The target, a bacterial GIY-YIG domain-containing protein or one domain of it: MWYVYVLISEMDGRRYIGCSGDLQRRMREHEDGMVASTRARRPLKLIHTEQFGSRIDAMKREKFFKTGKGREFLKLSGF

The starting binder, a 113-residue nanobody: QVQLQESGGGLVQPGGSLRLSCAASGTTEPILVRGWYRQAPGKERELVASIVGDDWTQYAESVEGRFTISRDNVKNTLYLQMNSLKPEDTAMYYCRDIISGSWGQGTQVTVSS

Structure prediction before any mutation:
């Protein structure tokens, strides 16, 4: 199973979007400062996640959330 | 199809404790991301606590230090231990499978002042 996830930084109030085949491990990696792009932005909160049967579908959804339309979708859904 | 059933709500005095349970059925797979939400009358439903896998947890600021989310994978049950309860914690409490979006029916928690 593959997961697209959306974090919100309590430091800067901005989203981070990623995907992973192991969501629990990835959340720990972000929390422990092992992801360079979010290390300085901790603490982070998980605000949204979606599950996919394939990596390719999760990556497509991740790309969508990084577009202007994707950001609008997240805003309208309360994320 | 996942079915969720909450239990353990009730009437409690300020400063008291309750433990909520949420039993999951209708699935053979572990539910990876689960959470507790609450809704007070006239207010929007809000996230109280969530858990990813076995031990990655997050909490609303208003409950941090007082509430603890946990799970029992053998029983496929989610828990919320609520300590130092306040009148502001009065709400209908729901468990949710965050991936599927399924909700339980809710259990009422009332903290009388």
């Amino acid at each position: 199973m593959w997961y697209v996830y959306v974090l919100i930084s309590e430091m800067d109030g901005r989203r981070y979007i990623g995907c992973s085949g192991d969501l629990q491990r990835r959340m720990r990696e972000h929390e422990d400062g092992m992801v360079a792009s979010t290390r300085a932005r901790r603490p982070l909160k998980l605000i949204h996640t979606e599950q996919f049967g394939s990596r390719i579908d999760a990556m497509k959804r991740e790309k969508f959330f990084k577009t202007g339309k994707g950001r609008e979708f997240l805003k309208l859904s309360g994320f | 199809q996942v079915q969720l059933q909450e239990s353990g709500g009730g009437l409690v005095q300020p400063g008291g404790s309750l433990r909520l349970s949420c039993a999951a059925s209708g699935t053979t797979e572990p539910i990876l991301v689960r959470g507790w939400y609450r809704q007070a009358p006239g207010k929007e439903r809000e996230l109280v606590a969530s858990i990813v896998g076995d031990d990655w947890t997050q909490y609303a600021e208003s409950v941090e230090g007082r509430f603890t989310i946990s799970r029992d994978n053998v029983k496929n049950t989610l828990y919320l231990q609520m300590n130092s309860l306040k009148p502001e914690d009065t709400a209908m409490y729901y468990c949710r499978d965050i991936i599927s979006g399924s909700w339980g029916q809710g259990t009422q928690v009332t903290v009388s002042s």

The site spans the target's helical residues L23, Q24, M27, R28 and E31, its strand residues Y3, K45, L46, T49, E50 and Q51, and M1 in a loop. The binder's CDR2 meets the helix and K45 and L46, while CDR1 and CDR3 gather around Y3 and T49. Numbering runs sequentially along each chain, with no antibody scheme. All structures are modeled, and every statement about binding is a prediction computed from them, not a measurement. The starting nanobody is the first working design.

The first design carries D55T. The binder's D55, in CDR2, hydrogen bonds to target Q24 and forms a salt bridge with R28. Predicted affinity is lower, and the model finds no reliable binding pose. Neutral threonine cannot make the salt bridge, which may matter in this background.

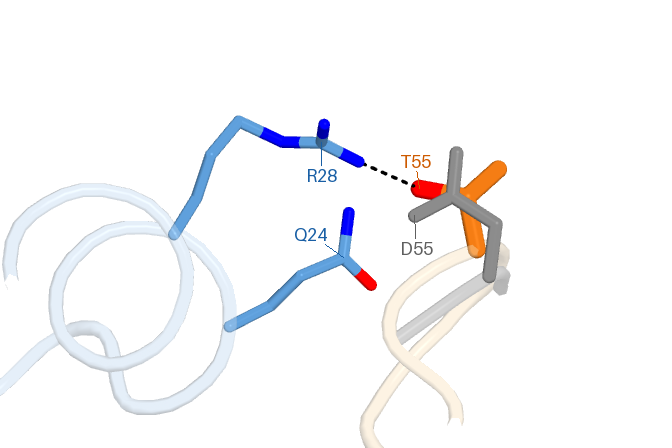
D55T beside target Q24 and R28, with the old side chain gray, the new one orange and the target's residues blue. These views use one predicted model apiece and draw its polar contacts as dashes; a bond that most other predictions lack is treated as absent in the text.

D54N edits the neighboring CDR2 residue, whose backbone hydrogen bonds to target Q24. This design is expected to be a much weaker binder, and its placement is uncertain. Asparagine offers the same backbone, so that bond does not explain the loss; the aspartate may help shape the loop or complement nearby arginines.

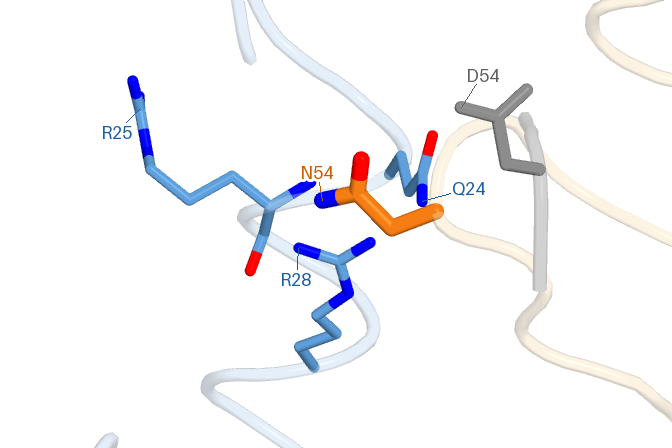
D54N laid onto the earlier pose, near target Q24, R25 and R28.

V52I/G53N/D54S rewrites a stretch of CDR2 where V52 rests against target L23 and Q24, G53 grazes Q24, and D54 bonds to it through the backbone. Predicted affinity is far lower, with no dependable pose. Added bulk may crowd the helix, but the edits cannot be separated.

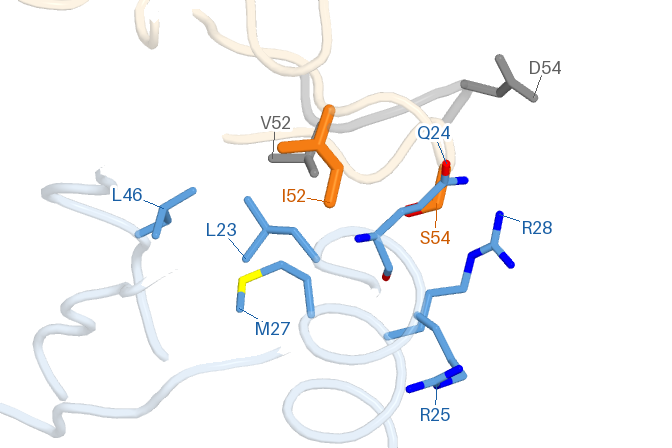
V52I and D54S laid onto the earlier pose, near target L23, Q24, M27 and R28.

G53R/Y59E replaces the glycine beside target Q24 and the CDR2 tyrosine whose backbone hydrogen bonds to target K45. The result is expected to be a much weaker binder and has no settled pose. A long, positive side chain may fit poorly beside this arginine-rich helix, though Y59E could contribute.

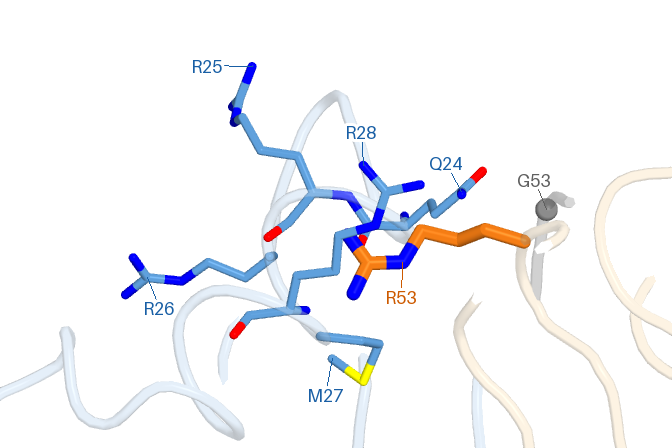
G53R laid onto the earlier pose, beside target Q24 through R28.

L32I alters a CDR1 leucine that lies against target Y3 and L23. Predicted affinity is higher, and this becomes the working design. I32 keeps Y3 but leaves L23, so extra contacts do not explain the gain. Its branching close to the backbone may steady the loop.

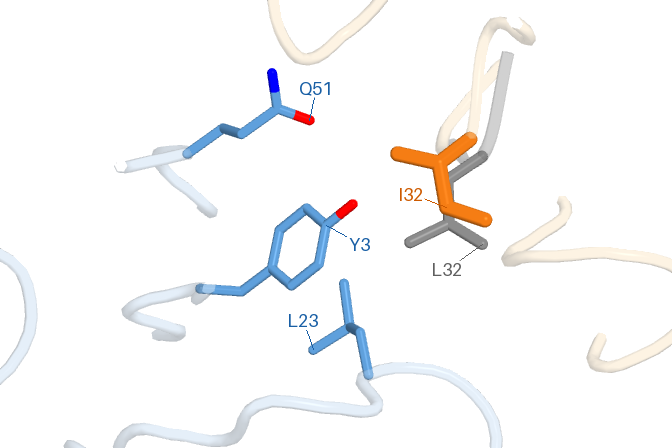
L32I with target Y3, L23 and Q51.

G53S/D55G/Y59K changes the glycine next to target Q24, the aspartate that engages Q24 and R28, and the tyrosine whose backbone meets K45. It is expected to be a far weaker binder, and the model cannot place it with confidence. Moving the glycine along CDR2 may distort the turn, although no edit is isolated.

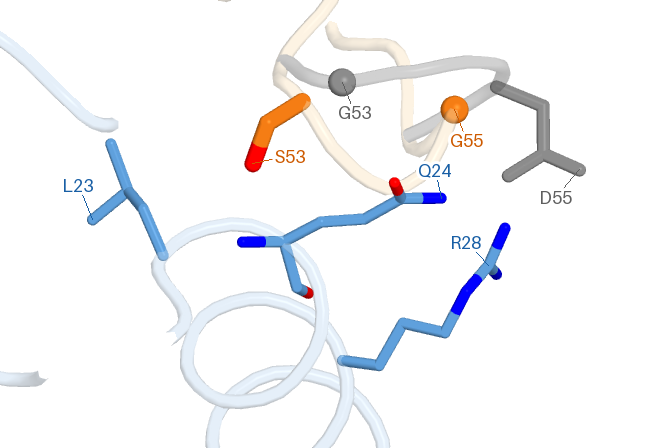
D55G and G53S laid onto the earlier pose, near target L23, Q24 and R28.

R34M/S100R edits a CDR1 residue and a CDR3 residue, neither in steady contact with the target. The pair is expected to make a stronger binder and joins the working design. The new side chains also lack steady contacts, but the binder's I99 now reaches target E50. The benefit may be indirect, through loop positioning, and could come from either edit.

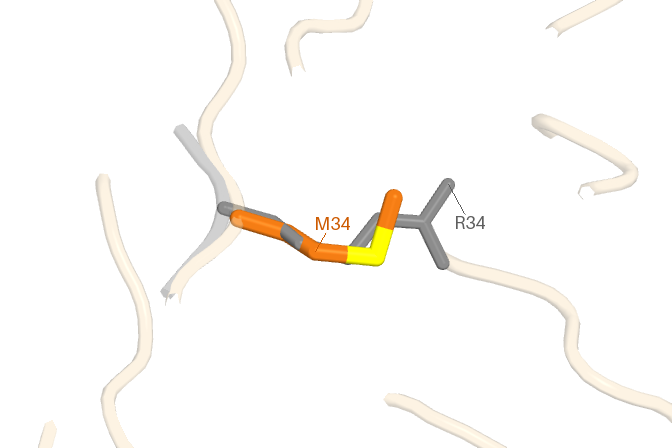
R34M, with no target residue close enough to draw.

In I32F/G53N/I99Q, the outgoing I32 touches target Y3, G53 brushes Q24, and I99 in CDR3 covers Y3, T49, E50 and Q51. Predicted affinity is much lower, and no trustworthy pose emerges. Crowding at 32 or 53 is plausible, but the glutamine's part is unknown.

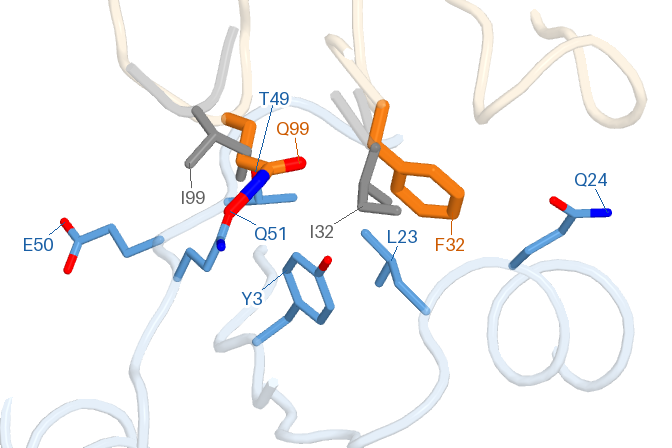
I99Q and I32F with target Y3, L23 and T49 through Q51.

E29P/I32Y/V33P reworks CDR1, where E29 has no steady partner, I32 sits against target Y3 and V33 against T49. This is expected to be a much weaker binder, with its position unresolved. Prolines restrict the backbone and tyrosine adds bulk, either of which could upset the loop's fit.

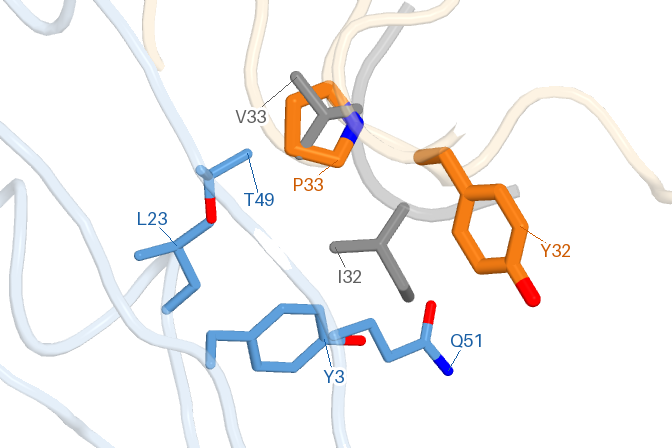
I32Y and V33P near target Y3, L23, T49 and Q51.

D55T/I98E/I99G replaces the aspartate that pairs with target Q24 and R28, a CDR3 isoleucine without steady contacts, and the isoleucine covering Y3, T49, E50 and Q51. Predicted affinity is higher, and all three edits enter the working design.

G99 makes a backbone-to-backbone hydrogen bond with target Q51, T55 bonds to Q24 through its backbone, and E98 only skims T49 and E50. Elsewhere, binder V33 gains target Y3, V52 gains M27, and R100 settles against Q51. Removing the side chain at 99 may let CDR3 approach the strand more closely. No edit can be credited alone, but D55T, unfavorable by itself earlier, shows that the R28 salt bridge is dispensable in this modeled background.

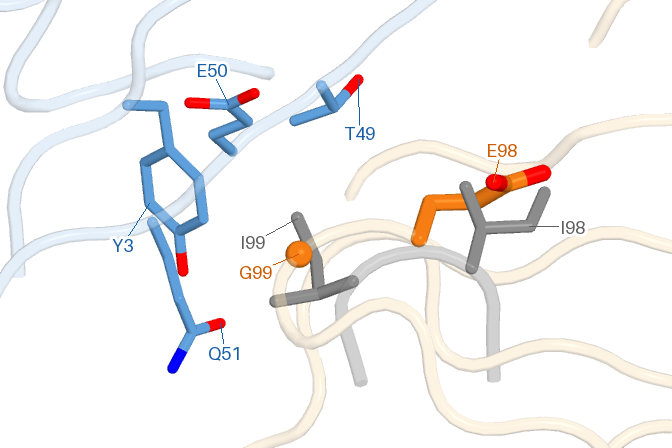
I99G and I98E beside target Y3, T49, E50 and Q51.

I32V/D54Y/W56F changes the isoleucine on target Y3, the aspartate with a backbone bond to Q24, and a CDR2 tryptophan that lies across M27, R28 and L46 while hydrogen bonding to E31. Predicted affinity is far lower. V32 and Y54 preserve the old contacts, binder V33 trades Y3 for L23, and Q58 picks up K45. F56 still touches M27, R28 and E31 but loses L46 and the hydrogen bond, making it a likely contributor.

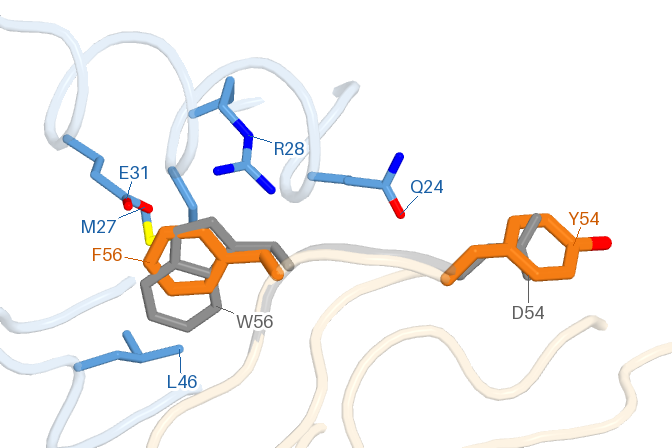
W56F and D54Y with target Q24, M27, R28, E31 and L46.

W56Y changes only that tryptophan, with its contacts to target M27, R28, L46 and E31. The design is expected to be a much weaker binder. Like phenylalanine, tyrosine touches M27, R28 and E31 without reaching L46 or making the hydrogen bond, and binder V33 leaves Y3. Tryptophan's fused rings and NH seem suited to spanning helix and strand while bonding to the glutamate.

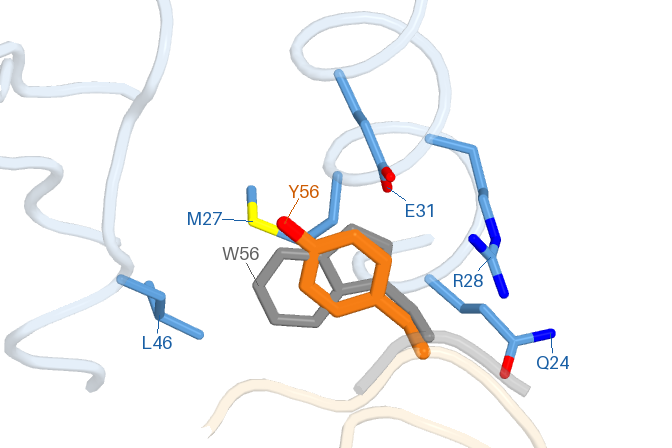
W56Y with target Q24, M27, R28, E31 and L46.

G53Y puts an aromatic ring on the glycine that lightly touches target Q24. Predicted affinity is much lower, and there is no credible pose. This single edit fits the earlier losses with asparagine, arginine and serine here, suggesting that the turn needs glycine's flexibility or lacks room for a side chain.

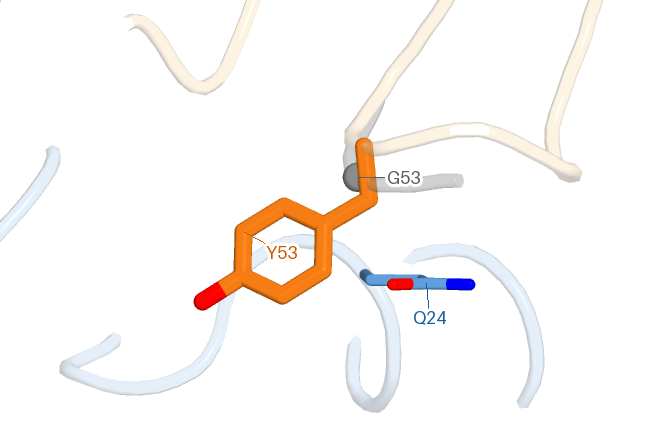
G53Y beside target Q24.

G53L/G99L replaces both the glycine near target Q24 and the one bonded to Q51's backbone. A far weaker binder is expected, and the model does not settle on a placement. Leucine could push CDR3 off the strand, but losing G53 may be enough by itself.

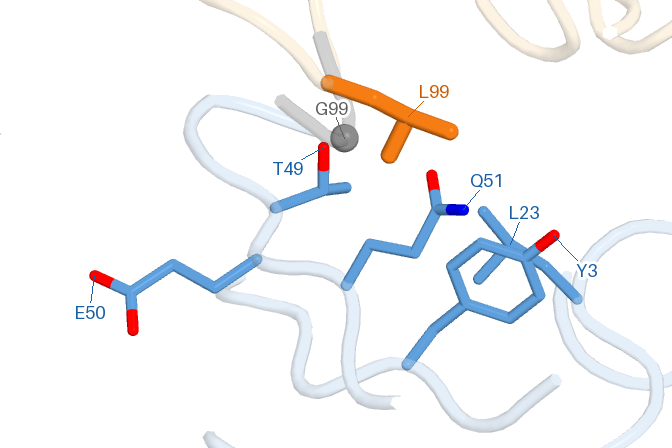
G99L near target Y3, L23 and T49 through Q51.

V52K/Y59R/D97N edits the valine nestled against target L23, Q24 and M27, the tyrosine with a backbone bond to K45, and a CDR3 aspartate that grazes Q51. Predicted affinity is far lower, without a reliable pose. Burying lysine against leucine and methionine would be costly, though the other edits may share the blame.

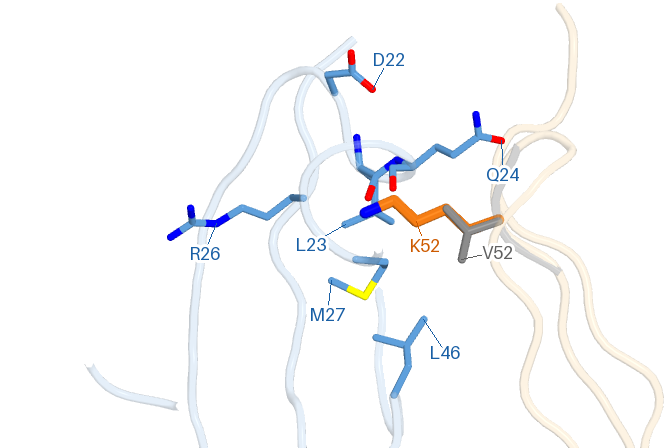
V52K laid onto the earlier pose, near target L23, Q24, M27 and L46.

Y59L/D97E again changes the residues that meet target K45 and Q51. Predicted affinity is about the same, and the working design stays as it is. L59 retains the backbone bond and E97 the faint contact, while binder V33 loses Y3. A bond made by the main chain probably leaves some freedom in the side chain.

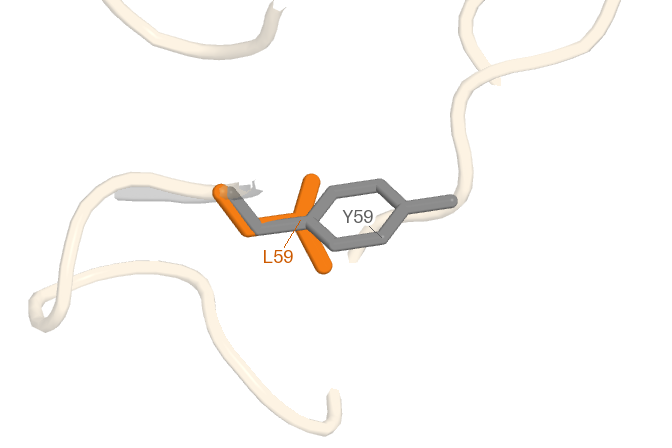
Y59L, with no target residue close enough to draw.

I32Y/W56F replaces the isoleucine on target Y3 and the tryptophan that engages M27, R28, E31 and L46. It is expected to be a much weaker binder, with no well-defined pose. Phenylalanine cannot donate the hydrogen bond to E31, and tyrosine may crowd Y3, but their shares are unknown.

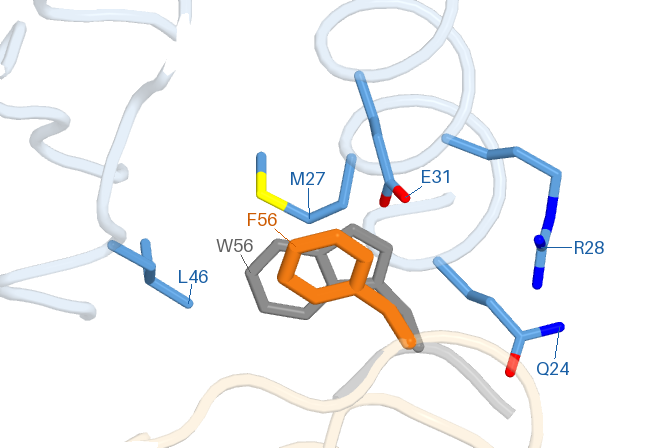
W56F laid onto the earlier pose, near target M27, R28, E31 and L46.

The best design overall carries L32I/R34M/D55T/I98E/I99G/S100R. Its interface is modeled with confidence, and its predicted affinity is far higher than that of the start.

Its sequence: QVQLQESGGGLVQPGGSLRLSCAASGTTEPIIVMGWYRQAPGKERELVASIVGDTWTQYAESVEGRFTISRDNVKNTLYLQMNSLKPEDTAMYYCRDEGRGSWGQGTQVTVSS

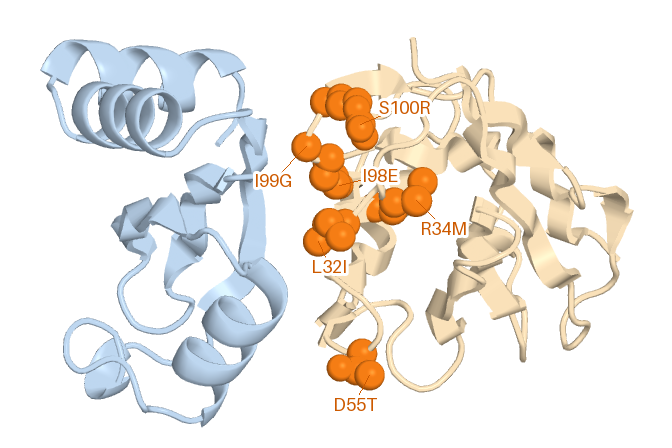
The whole final complex, with the target pale blue, the binder pale orange and the side chains that differ from the start as orange spheres.

Against this target, the predictions favor tryptophan at binder position 56, spanning target M27, R28 and L46 and hydrogen bonding to E31. They favor a compact hydrophobic residue at 52 against L23, Q24 and M27, glycine at 53, and aspartate at 54. The backbones of 54 and 55 hold Q24, and threonine suits 55 when accompanied by the CDR3 edits. Binder Q58 bonds to the backbone of target L46, while position 59 meets K45 through its own backbone and accepts leucine as well as tyrosine.

Around target Y3 and Q51, the favored arrangement is branched hydrophobic side chains at binder 32 and 33, with G99 bonding to Q51's backbone and R100 resting against that residue. M34 and E98 accompany predicted gains but are never tested alone.

The clearest things to avoid are a side chain at 53, a smaller aromatic at 56 and asparagine at 54. Aromatics at 32, prolines in CDR1, lysine at 52 and charged residues at 59 are also suspect, though they appear only alongside other edits.